# Side-chain replacements in a minibinder against a bacterial DUF11 domain-containing protein

Target sequence: MKKIMMLMLVFLATLLTYGQQPLELKIMAGADRPNTEPEQFYVLRITNIGSNNASFKISAKDKNCDGLSPEVQVPLAKRLLKKDKVSELNNTVLGSGDILNFYLKLSRNNNSLNNKWNCTEVKAVANNGTVLSNTILIKSLIPDPSKFN

Starting binder, 70 residues: QNLFSPKNEKEKEKQLKFAKKLYRMYKEEYKKTGDKMYKENMDFVLKEAVKHLGKSDKEKEKIKKELLSQ

The binder met the target with an N-terminal loop and two helices. The loop lay against target strand residues including I27, Y42 and K139. Helix 1 faced target L141, K147 and F148, while helix 2 covered target W117 and the loop bearing L68, S69 and V72. All structures and outcomes here were computed, and none was measured.

Each variant was built from and compared with the current lead, initially the starting design.

## F44L + V45I

F44L + V45I was expected to be a much weaker binder. Both original helix 2 residues packed on target W117, and F44 also met target L68. No reliable complex emerged, but losing the broad aromatic ring may have left this hydrophobic patch poorly covered.

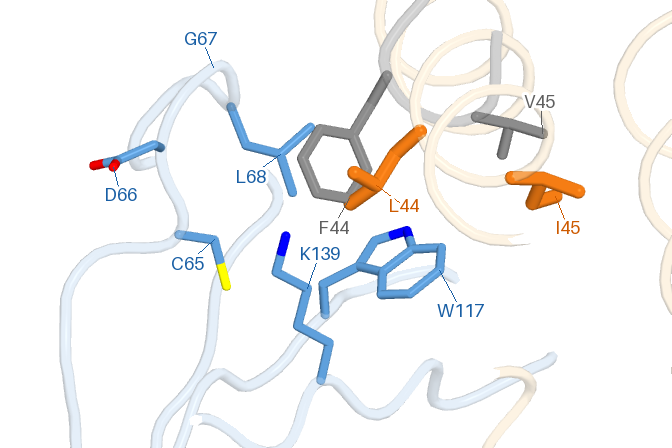
F44L + V45I near target L68 and W117, with old side chains gray, new ones orange and target residues blue. Dashes in these pictures mark polar contacts in a single prediction; the text goes by what most predictions agree on, which may be fewer bonds.

## K7P + E29Y + F44Y

The predicted effect of K7P + E29Y + F44Y was strongly negative, leaving the binding mode uncertain. In the lead, binder K7 hydrogen-bonded to the backbone of target M28, and E29 formed a salt bridge with target K147. Proline cannot donate a hydrogen bond and tyrosine lacks the charge, so several losses may have combined.

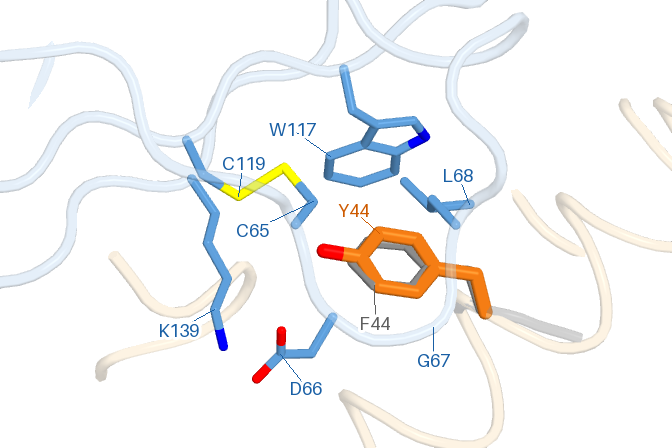
F44Y overlaid on the lead's pose near target L68 and W117.

## K7R + L22Q + N41L

K7R + L22Q + N41L was expected to hurt. Binder R7 and Q22 kept their predecessors' partners, although Q22 placed a polar amide against hydrophobic target L141 and F148. Binder L41 packed on target V72, giving up asparagine's hydrogen bonds to target W117 and the N115 backbone. A new hydrogen bond from binder Y26 to target W117 apparently did not compensate.

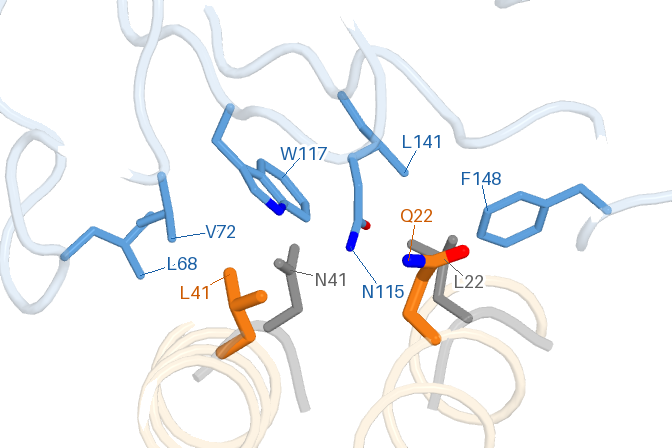
N41L and L22Q near target V72, N115, W117 and L141.

## Q1H + M37V

Q1H + M37V was expected to hurt badly and could not be placed with confidence. Binder Q1 had made a backbone hydrogen bond to target Y42, and M37 had packed on target V72 and N115. Valine is shorter and less suited to helices, a possible cause.

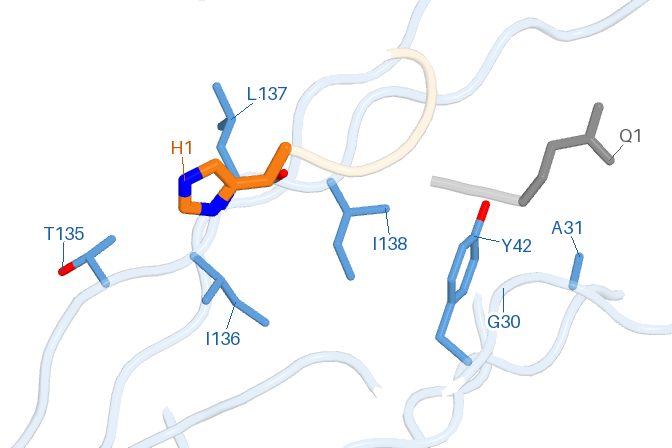
Q1H overlaid on the lead's pose near target Y42.

## F4I + F18I + L22F

For F4I + F18I + L22F, the predicted effect was large and negative. Binder F4 had rested on target W117, F18 on target F148, and L22 on target L141 and F148. The lack of a credible pose suggested that shape mattered here, since all the replacements were still hydrophobic.

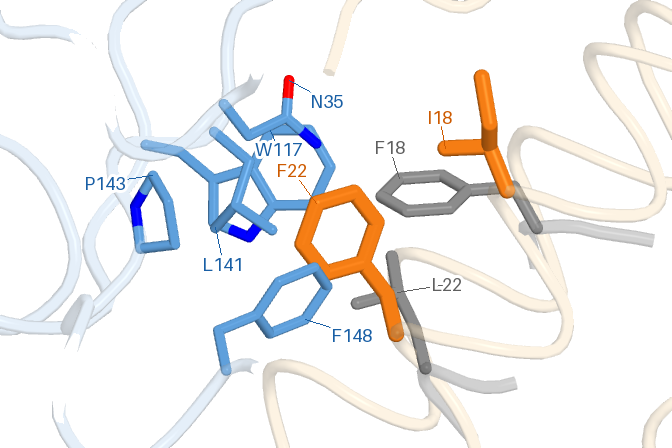
L22F and F18I near target L141 and F148.

## L3Y + L22I + N41Y

A much weaker binder was expected from L3Y + L22I + N41Y, and its placement was unreliable. Binder L3 and N41 had both contacted target W117. Bulky tyrosines may have crowded it and disrupted the hydrogen bonding at position 41.

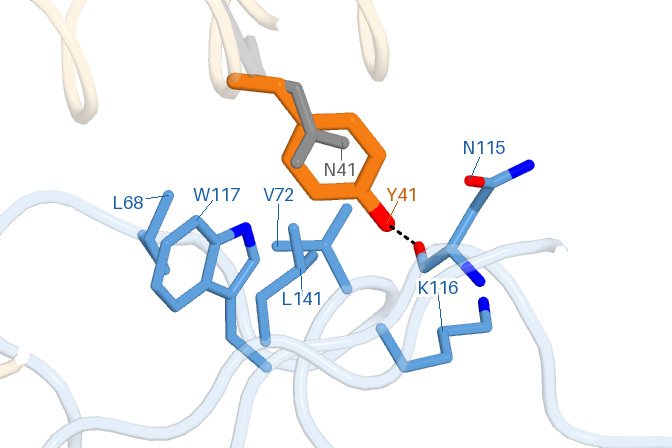
N41Y near target N115 and W117.

## Q1R + E48L

Q1R + E48L was expected to hurt severely, with no dependable complex. Leucine could not retain the salt bridge from binder E48 to target K139, while arginine added positive charge to the loop near target Y42. Their contributions could not be separated.

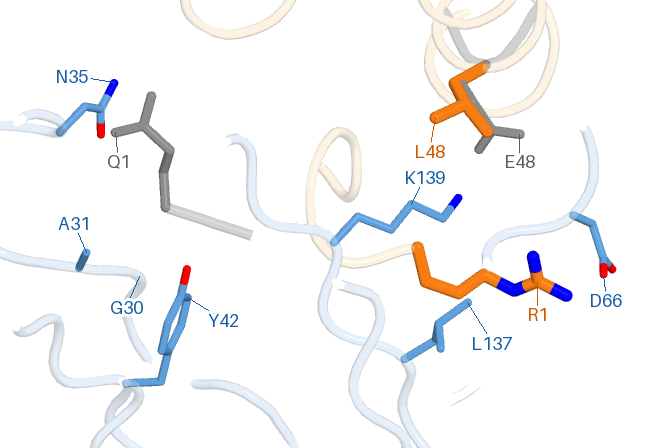
Q1R + E48L overlaid on the lead's pose near target Y42 and K139.

## F4L + Y26H + E40K

The predicted effect of F4L + Y26H + E40K was sharply negative, and the pose was unresolved. Smaller side chains replaced binder F4 and Y26, which had packed on target W117 and N115, respectively. Lysine also reversed the charge of binder E40, probably breaking its hydrogen bonds to target S69.

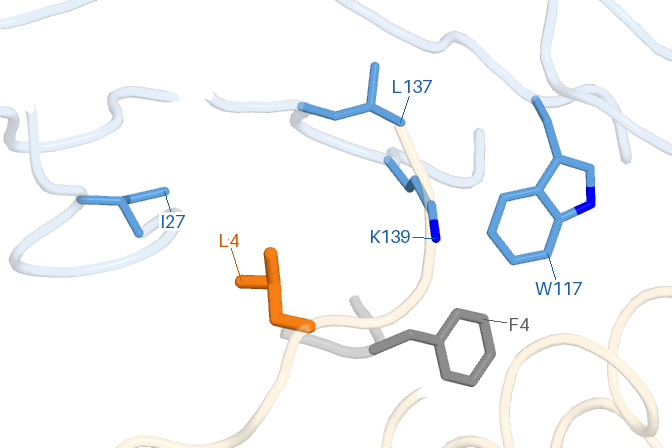
F4L overlaid on the lead's pose near target W117.

## L3V + E48L

L3V + E48L was expected to be a weaker binder. The shorter V3 only grazed the target, losing its packing on W117 and backbone hydrogen bond with K139. Binder L48 packed on both those target residues but formed no salt bridge, suggesting that hydrophobic contact did not make up for the losses.

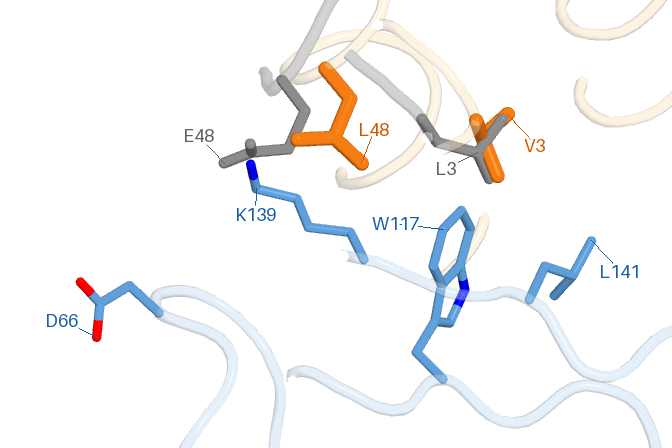
L3V + E48L near target W117 and K139.

## L3M + S5F + V45L

L3M + S5F + V45L was expected to help, and became the current lead. Binder S5 had scarcely reached the target, whereas F5 packed on target I27 and Y42. Binder M3 moved from target W117 to L141, and L45 stayed on target W117. The added hydrophobic burial plausibly outweighed the hydrogen bonds lost at binder positions 2, 3 and 7, though no replacement was isolated.

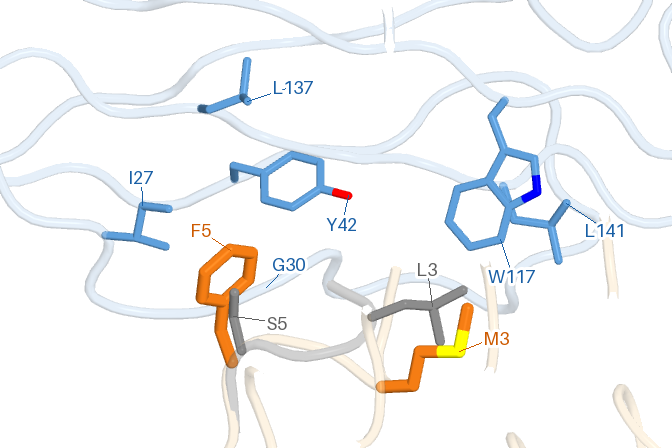
L3M and S5F near target I27, Y42 and L141, with the old binder overlaid on the new pose.

## F5W + L45F + E48R

F5W + L45F + E48R was expected to be a far weaker binder and had no trustworthy pose. Larger rings may have overfilled the spaces beside target I27 and W117, while arginine faced target K139 with a like charge.

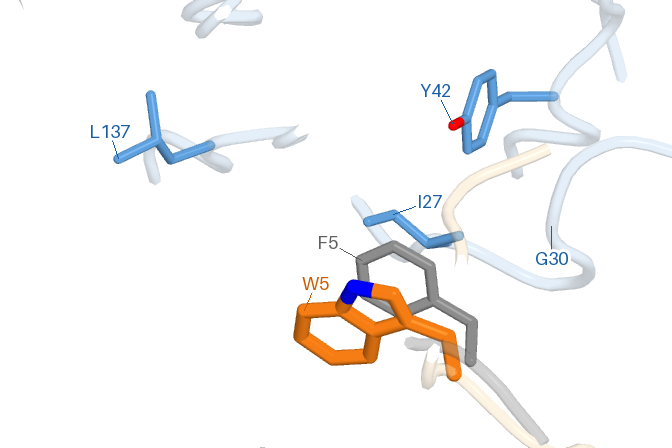
F5W overlaid on the lead's pose near target I27 and Y42.

## E29D + E40L

The predicted effect of E29D + E40L was strongly negative. Binder D29 preserved the salt bridge with target K147, but L40 packed on target E71 and V72 without hydrogen-bonding to S69. That loss seemed the likelier cause.

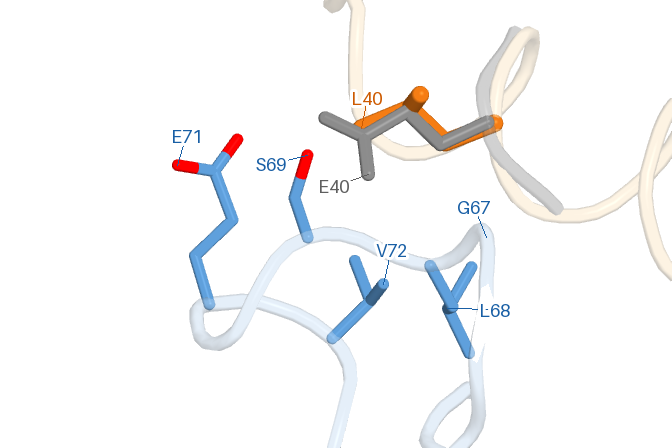
E40L near target S69, E71 and V72.

## F5Q + F18Y + E48W

F5Q + F18Y + E48W was expected to hurt greatly. Binder position 5 lost the ring packed on target I27, position 48 lost the charge paired with target K139, and position 18 gained a hydroxyl near target F148. Without a reliable pose, the cause remained uncertain.

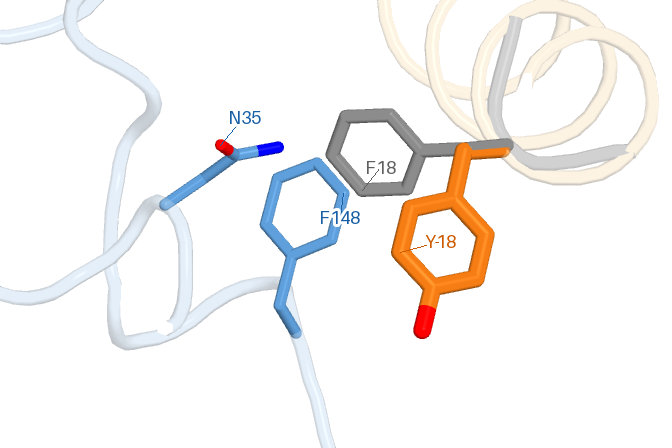
F18Y overlaid on the lead's pose near target N35 and F148.

## F5M + E48F

A far weaker binder was expected from F5M + E48F. Binder M5 kept target I27 but lost Y42, and F48 packed on target W117 and K139 without the salt bridge. Reduced loop packing and lost charge pairing may both have contributed.

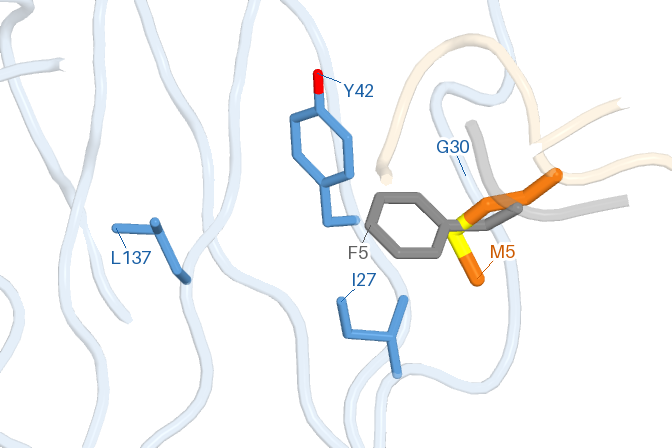
F5M near target I27 and Y42.

## E29R + E40L

E29R + E40L had a large negative predicted effect and no convincing placement. Binder R29 would be expected to repel target K147, and L40 again lacked a side chain able to hydrogen-bond with target S69.

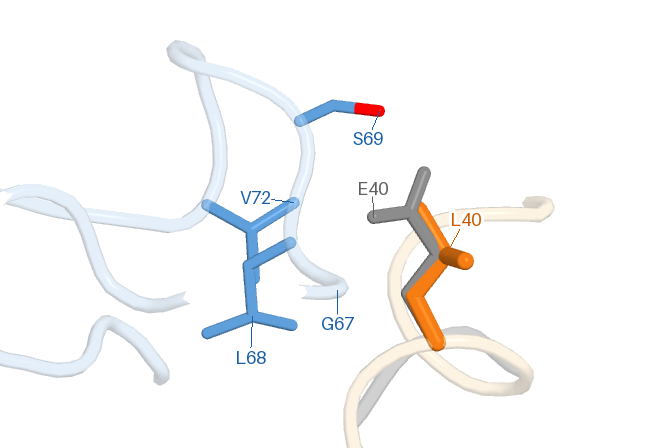
E40L overlaid on the lead's pose near target S69 and V72.

## F5D + E40K

F5D + E40K was expected to hurt heavily, leaving the complex ill-defined. Aspartate put a charge where binder F5 had met hydrophobic target I27, and lysine removed the carboxylate that bonded to target S69. Either could have been costly.

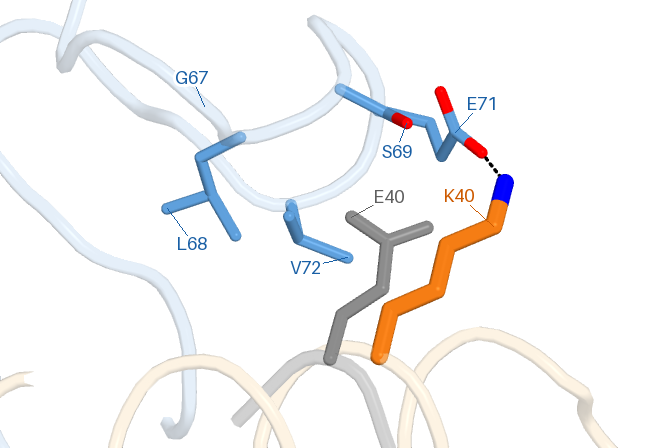
E40K near target S69 and E71.

## M25S + E29R + F44Y

The predicted effect of M25S + E29R + F44Y was negative. Binder S25 lost methionine's packing on target K147 and F148, and R29 replaced a salt bridge with a like charge beside target K147. Binder Y44 kept target L68 and W117 but lost C65 and K139. Both helices thus appeared to fit less well.

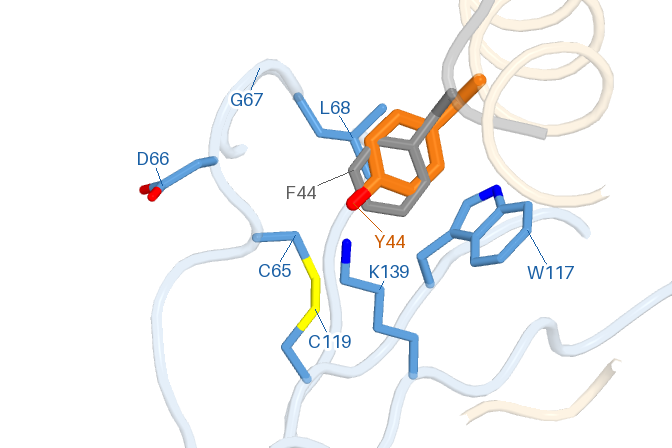
F44Y near target C65, L68, W117 and K139.

## N2Y + F18Y

N2Y + F18Y was expected to be a stronger binder and was carried forward. Binder N2 had made only marginal contact, whereas Y2 packed on target N35 and formed a backbone hydrogen bond with target L141. Binder Y18 kept target F148 but lost N35. The loop rearranged, with Q1 gaining hydrogen bonds to the backbones of target N35 and L106, and M3 taking over target Y42 from F5. Better loop anchoring was a plausible explanation, although neither replacement was tested alone.

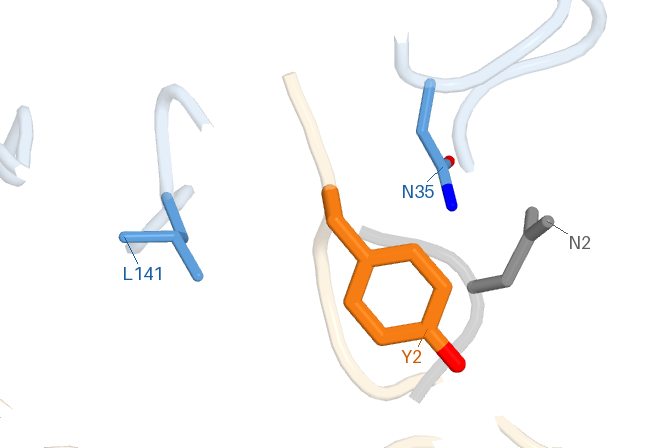
N2Y near target N35 and L141, with the old binder overlaid on the new pose.

## What the predictions favor

The best design carried N2Y + L3M + S5F + F18Y + V45L. It had a confidently modelled interface and was expected to be a much stronger binder than the start.

Final sequence: QYMFFPKNEKEKEKQLKYAKKLYRMYKEEYKKTGDKMYKENMDFLLKEAVKHLGKSDKEKEKIKKELLSQ

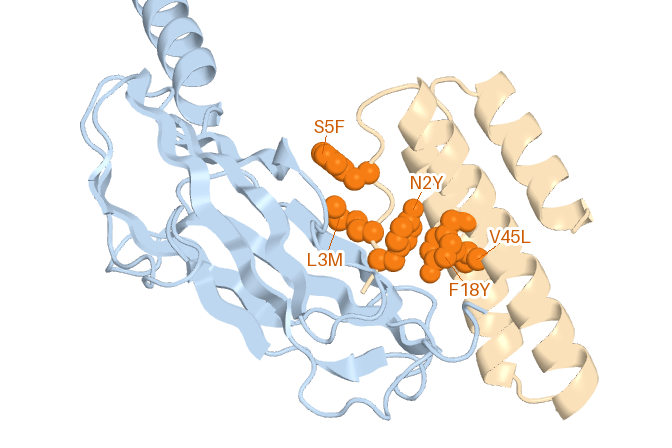
The final complex, with the target pale blue, the binder pale orange and side chains differing from the start as orange spheres.

Every variant combined replacements, so preferences at single positions remain inferences. In the binder's loop, the predictions favored Q1 and Y2 hydrogen-bonded to the target backbone, M3 against target Y42 and I138, and phenylalanine at position 5 over target I27 through G30. On helix 1, they favored an aromatic residue at 18 for target F148, leucine at 22 for target L141, and M25 with an acidic residue at 29 for target K147.

On helix 2, they favored F44 and L45 covering target W117, supported by specific polar partners: binder E40 for target S69, N41 for target N115 and W117, and E48 for target K139. They argued against trading those polar side chains for hydrophobic ones, placing positive charges opposite target K139 or K147, and replacing the phenylalanines at binder positions 5 and 44.